Student: A tryptophan stands out in this site on a bacterial protein-tyrosine-phosphatase. The target sequence is: MIKILFICHGNICRSPMAEFIMKDLVKKAGLEKEFLIESAAASREELGNPVYPPARRKLAEHGISCTGKTARQLQNHDYEKFDLLIGMDRRNLRDMQTICGGDFADKMHLLLDYTDCPGDVADPWYTGDFETTWRDVEAGCRGLLERINRREA

The starting design, an 89-residue minibinder, is: MSVDERRTDAKARIAAAQIRLGAFVGEADPNIPDERRMVRELGEQFAQIVRDFQAAGPEGIQSVERDIETFEYELARAEQLVAMRKAAQ

In silico complex, binder last:
Amino acid sequence: MIKILFICHGNICRSPMAEFIMKDLVKKAGLEKEFLIESAAASREELGNPVYPPARRKLAEHGISCTGKTARQLQNHDYEKFDLLIGMDRRNLRDMQTICGGDFADKMHLLLDYTDCPGDVADPWYTGDFETTWRDVEAGCRGLLERINRREA
Amino acid sequence: MSVDERRTDAKARIAAAQIRLGAFVGEADPNIPDERRMVRELGEQFAQIVRDFQAAGPEGIQSVERDIETFEYELARAEQLVAMRKAAQ
């Protein structure tokens, strides 16, 4: 079983999108039982809040439900629990290392490092552009799944 | 749901949101810059929803409904932040 935690600042836009897109991808690939997929926040600002409605609607446009998801904070013990901790941008990576006390097992990566176009997933809370976020997150999740499947082969 | 039913529902949600926003304005502290900004931004957002609702034909009501949902989320978030500040004081 591969355990993946997606992290963004608030856990209401980017990382919930990654969680549910990845869950949908592994389900469609027949690999649902091989994965544990969650998401968490680097901050406390949104704790307990559901997925932001524009992000929820973008997922729904693609047939993906996030019903029941609420924001939770990344904890130090998540580092040991998960095999991969995936940030959306470089600020997320810095915050993740601070919260977890470093990255000695090399578990922390950026989502778009799994694509041909590395970089940050822009925060749609500020850009207002959920279509671009969808495309970036979906591409990152597909690349991540492909990378994991190659290692298992 | 018909366009008429959706429009009636949107009108009721706007009326409820107006009351909730007024209560939030009373709870926010105008001497706290972040809370003053929240009041201004929510007020501007709500005013735009009202204008869009009044101008909406059958095709525009879905956009108004989406904006109402987002406003309700942002108002709830603002209420939570002010409540947390008051509990810490």

How are its mutants judged?

Tutor: Each carries substitutions in the binder and is compared with the incumbent, the best design so far. Every structure and verdict reflects a computed view of the interface, not a laboratory measurement.

Student: Does the Tyr73Trp mutant lose affinity for the target?

Tutor: Yes, predicted affinity falls. This enlarges an aromatic side chain on the binder's third helix, but neither design can be placed reliably on the target, so contacts offer no explanation. Tyr73 stays.

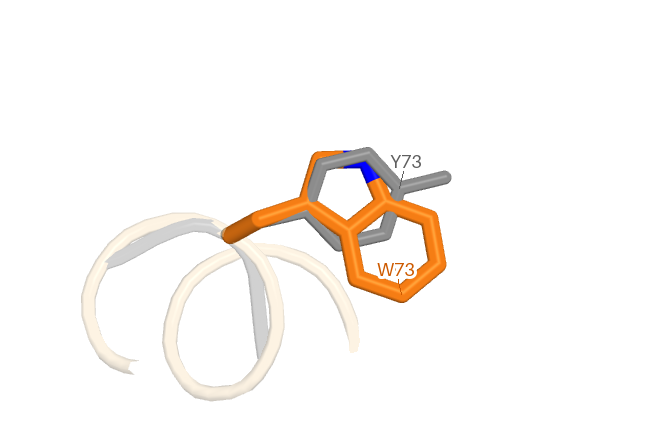
Tyr73Trp, with the old binder laid onto the new pose, shows the old side chain in gray and the new in orange, with no target residue (otherwise blue) close enough to draw. Only one of the repeated predictions is pictured each time, with dashes for its possible hydrogen bonds; the discussion ignores those that don't recur across predictions.

Student: Is complex formation favoured or disfavoured by Asp34Arg + Arg66Asp?

Tutor: Strongly favoured, in the prediction. The binder now takes up a defined position, with Asp66 on helix 3 forming a salt bridge and a backbone hydrogen bond with target Arg57. The old arginine may have repelled that residue. Arg34, on helix 2, makes no consistent contact, though the two substitutions' effects cannot be separated. Both carry forward.

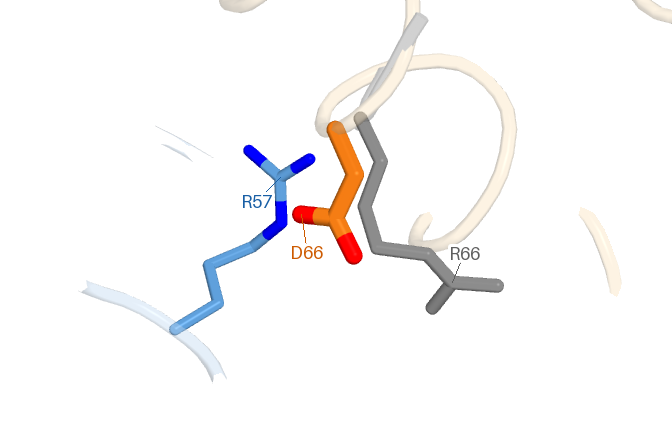
Arg66Asp is shown with target Arg57.

Student: Which way does binding move with Asp66Ser + Glu74Ile?

Tutor: Sharply downward, as modelled. In the incumbent, Asp66 pairs with target Arg57, while Glu74 lies against target Tyr52 and hydrogen-bonds to it. The mutant has no dependable placement. Serine lacks the charge and isoleucine's side chain cannot hydrogen-bond, so either or both could be responsible.

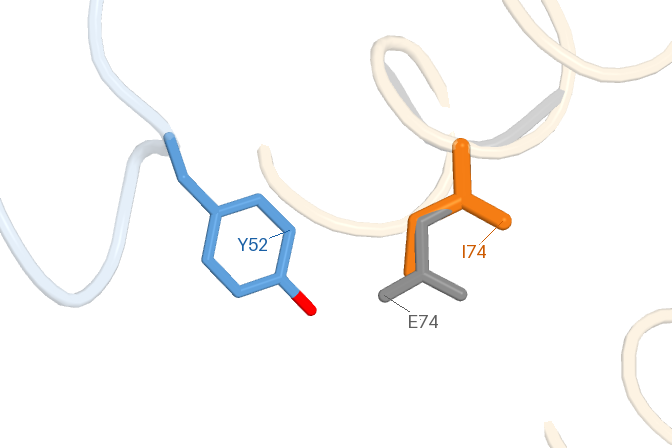
Glu74Ile is shown with target Tyr52, the mutant laid onto the earlier design's pose.

Student: Does Gln80Lys damage binding?

Tutor: It doesn't; predicted binding improves. Gln80, farther along helix 3, only grazes target Asn49. Lysine hydrogen-bonds to both Asn49 and the backbone of target Leu47, probably because its longer side chain brings a donor within reach of that loop. Lys80 joins the incumbent.

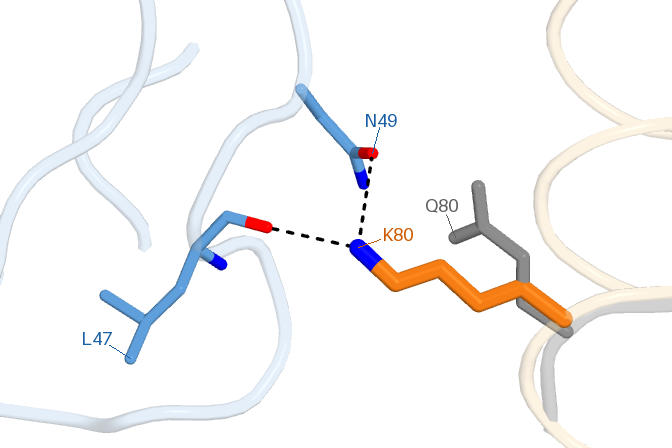
Gln80Lys is shown with target Leu47 and Asn49.

Student: Which binds more strongly, Tyr73Thr + Arg77Lys or the incumbent?

Tutor: The incumbent, by a wide predicted margin. Its Tyr73 rests against target Pro50, Tyr52 and Pro53 and hydrogen-bonds to the Pro50 backbone. Its Arg77, a helical turn away, forms a salt bridge with target Glu46 and leans on that tryptophan, Trp125. The mutant loses its defined position. Threonine removes the ring, and lysine keeps the charge without the flat guanidinium group, but the blame cannot be apportioned.

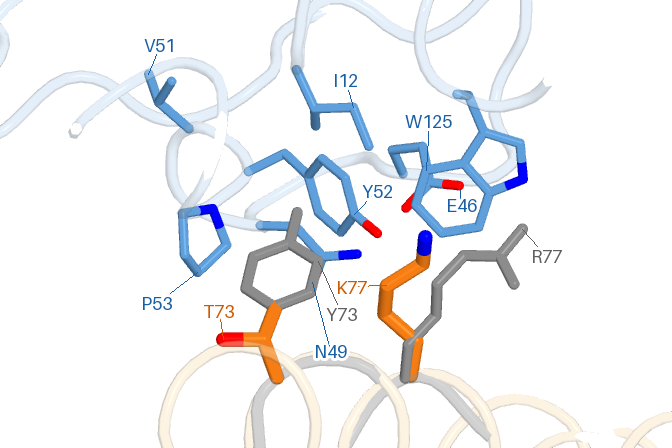
Tyr73Thr + Arg77Lys is laid onto the earlier design's pose, among target residues including Glu46, Tyr52, Pro53 and Trp125.

Student: Should Arg77Trp be avoided?

Tutor: Yes, expected binding drops steeply. Arginine contacts target Glu46 and Trp125, whereas the mutant finds no convincing fit. A rigid, neutral indole cannot replace the salt bridge to Glu46, and it may also be too bulky here.

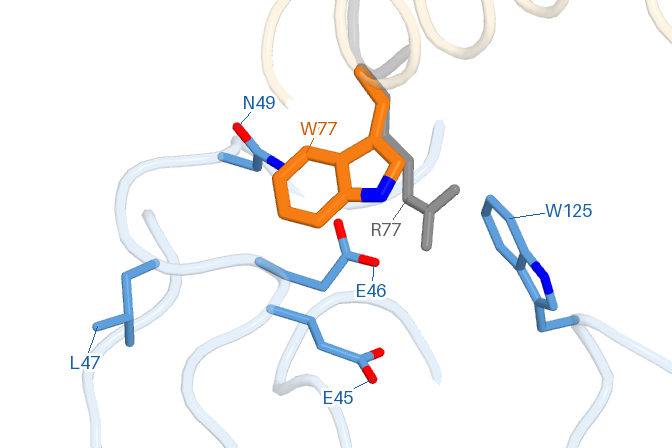
Arg77Trp is laid onto the earlier design's pose, beside target Glu45, Glu46, Leu47, Asn49 and Trp125.

Student: Does the Gln45Lys mutant lose affinity?

Tutor: No, it gains predicted affinity. Binder position 45 is on helix 2, and neither glutamine nor lysine touches the target consistently, so the contacts don't explain the gain. Lys45 is carried forward.

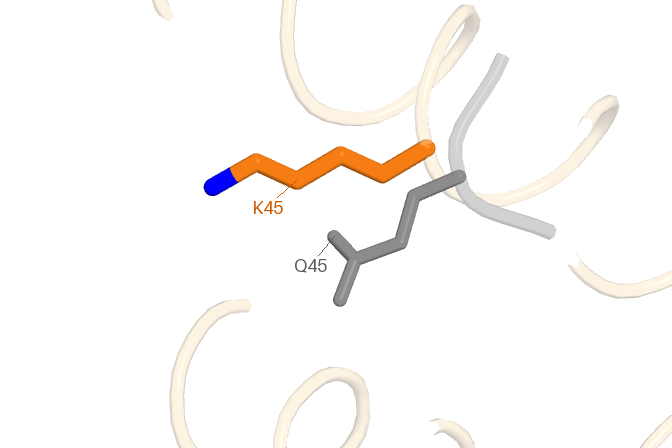
Gln45Lys is shown with no target residue near enough to draw.

Student: Does Arg77Leu favour or disfavour the complex?

Tutor: It is predicted to disfavour it. In the current incumbent, Arg77 forms salt bridges with both Glu45 and Glu46 of the target. Leucine still sits against Glu46 and Trp125, and binder Tyr73 picks up a contact with target Ile12, but the bridges are gone. Nonpolar contact apparently cannot make up for them.

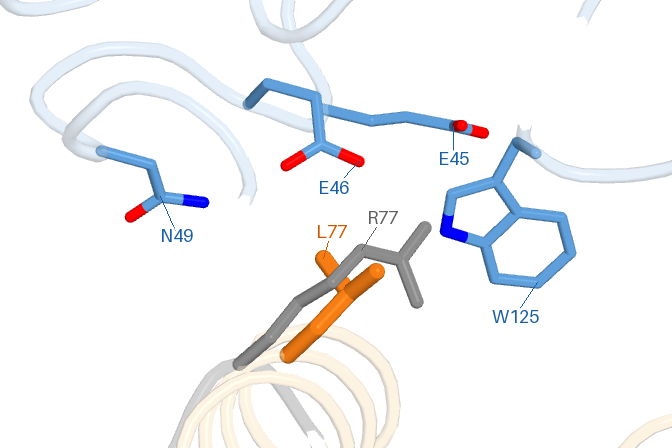
Arg77Leu is shown with target Glu45, Glu46, Asn49 and Trp125.

Student: In which direction, if any, does Tyr73Glu shift binding?

Tutor: Far downward, by the prediction. The incumbent's tyrosine lies along the target from Pro50 through Val51 and Tyr52 to Pro53, and hydrogen-bonds to the Pro50 backbone. With glutamate, no clear binding arrangement emerges. A carboxylate probably suits this largely nonpolar surface poorly, and it cannot donate a hydrogen bond to a backbone carbonyl.

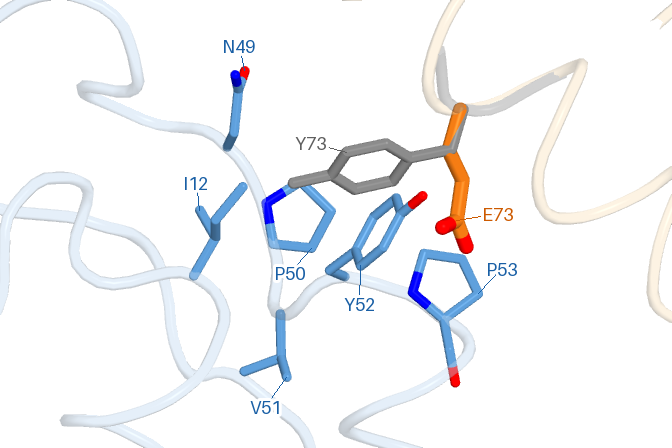
Tyr73Glu is laid onto the earlier design's pose, with target Ile12 and Asn49 through Pro53.

Student: Is Arg77Glu harmful to binding?

Tutor: It is; modelled binding suffers badly. The salt bridges to target Glu45 and Glu46 give way to a negative charge close to Glu46, and binder Tyr73 loses touch with target Val51. Repulsion would explain why this costs more than neutral leucine does.

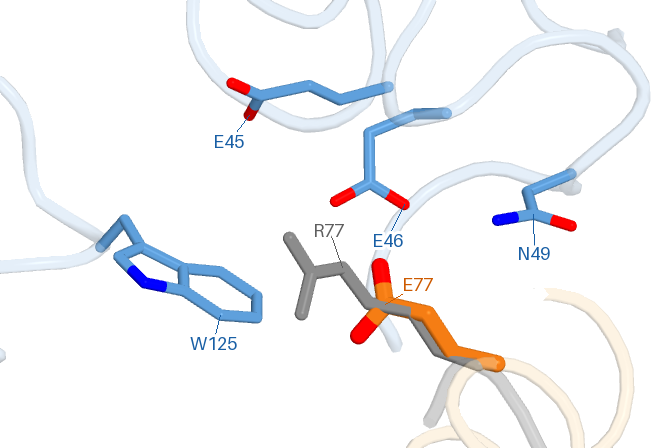
Arg77Glu is shown with target Glu45, Glu46, Asn49 and Trp125.

Student: How does Asp66Asn rank against the incumbent?

Tutor: They look about equivalent in predicted binding. Asparagine gives up the salt bridge to target Arg57 but stays against it and makes a backbone hydrogen bond. A negative charge therefore seems dispensable here when a polar residue of similar shape takes over. The incumbent keeps Asp66.

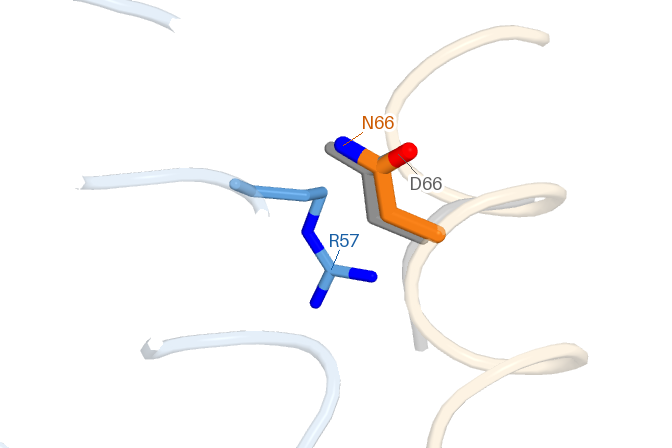
Asp66Asn is shown with target Arg57.

Student: Is Glu74Arg one to avoid?

Tutor: Not necessarily; it is predicted to be roughly neutral. Like glutamate, arginine lies against target Tyr52 and hydrogen-bonds to it, and it also reaches target Trp125. Length and hydrogen bonding seem to matter more than the sign of the charge. Glu74 stays.

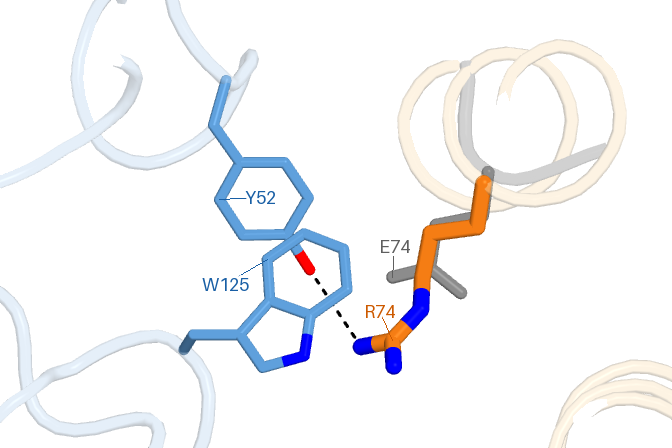
Glu74Arg is shown with target Tyr52 and Trp125.

Student: Does Glu69Tyr cost affinity?

Tutor: Yes, a great deal of predicted affinity is lost. Glu69, on helix 3, touches target Pro53 and forms salt bridges with target Arg56 and Arg57. With tyrosine, the binder's placement becomes uncertain. Losing the charge is a likely cause, though this mutant also adds bulk.

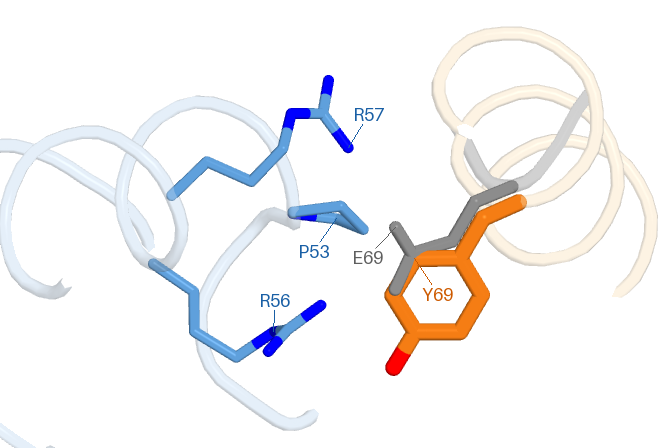
Glu69Tyr is shown with target Pro53, Arg56 and Arg57.

Student: Is complex formation favoured or disfavoured by Tyr73Met?

Tutor: Heavily disfavoured, as computed. Tyrosine spans target Pro50 to Pro53, while the mutant settles into no reliable position. Methionine is hydrophobic but has neither a ring nor a hydroxyl for the Pro50 backbone, which suggests that hydrophobicity alone is not enough.

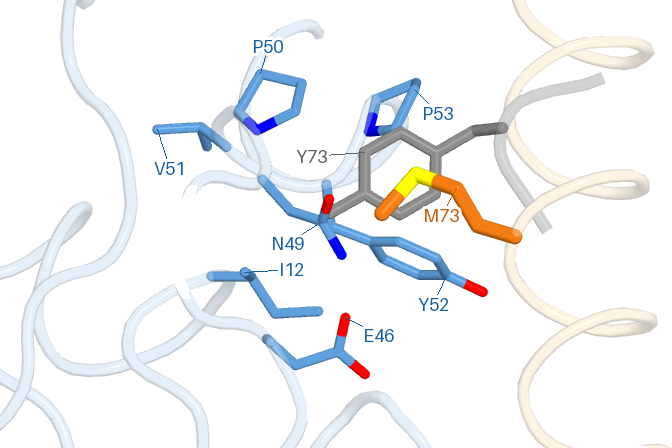
Tyr73Met is shown with target Ile12, Glu46 and Asn49 through Pro53.

Student: Which way does binding go with Glu69Gln?

Tutor: Steeply downward, in the prediction. Glutamine is nearly the same shape as glutamate but cannot form its salt bridges to target Arg56 and Arg57, and the complex is no longer well defined. Together with the tyrosine mutant, this points to charge as the requirement at position 69.

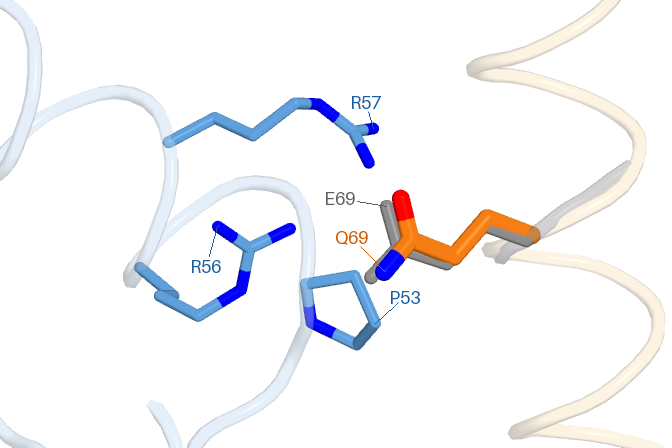
Glu69Gln is laid onto the earlier design's pose, beside target Pro53, Arg56 and Arg57.

Student: Which design ranks best overall?

Tutor: The one carrying Asp34Arg + Gln45Lys + Arg66Asp + Gln80Lys. It ranks far above the start, and its interface is predicted with confidence. Its sequence is: MSVDERRTDAKARIAAAQIRLGAFVGEADPNIPRERRMVRELGEKFAQIVRDFQAAGPEGIQSVEDDIETFEYELARAEKLVAMRKAAQ

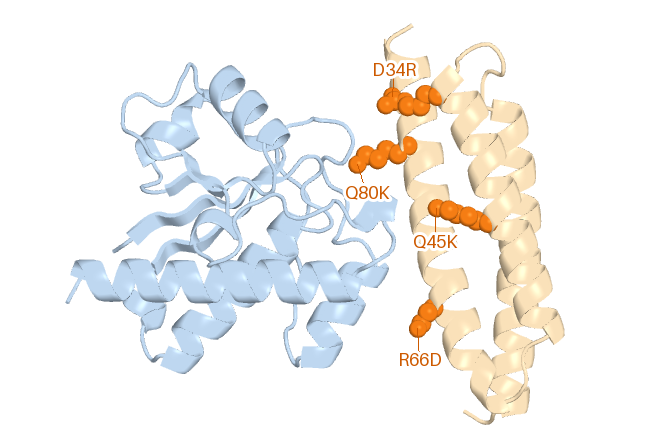
The whole final complex shows the target in pale blue and the binder in pale orange, with side chains that differ from the start as orange spheres.

Student: So what does this target want from a binder?

Tutor: The predictions favour one helical face, here on helix 3, with a tyrosine between two opposite charges. Binder Tyr73 covers target Pro50 to Pro53 and hydrogen-bonds to the backbone; glutamate, methionine and even tryptophan fare worse. On one side, binder Glu69 supplies an acid for target Arg56 and Arg57. On the other, binder Arg77 pairs with target Glu45 and Glu46 while resting on Trp125.

Around that core, they favour lysine at binder position 80 for the target's Leu47 and Asn49, aspartate or asparagine at 66 for its Arg57, and a long hydrogen-bonding side chain of either charge at 74 for its Tyr52. Binder Thr70 touches target Tyr52 and Pro54 and hydrogen-bonds to Arg57, although no mutant tests it. Binder Lys45 helps without an evident contact, and Arg34's own contribution is unknown.

For predicted binding, avoid neutralising Glu69, replacing Tyr73, putting a hydrophobic or acidic residue at 77, or combining serine at 66 with isoleucine at 74.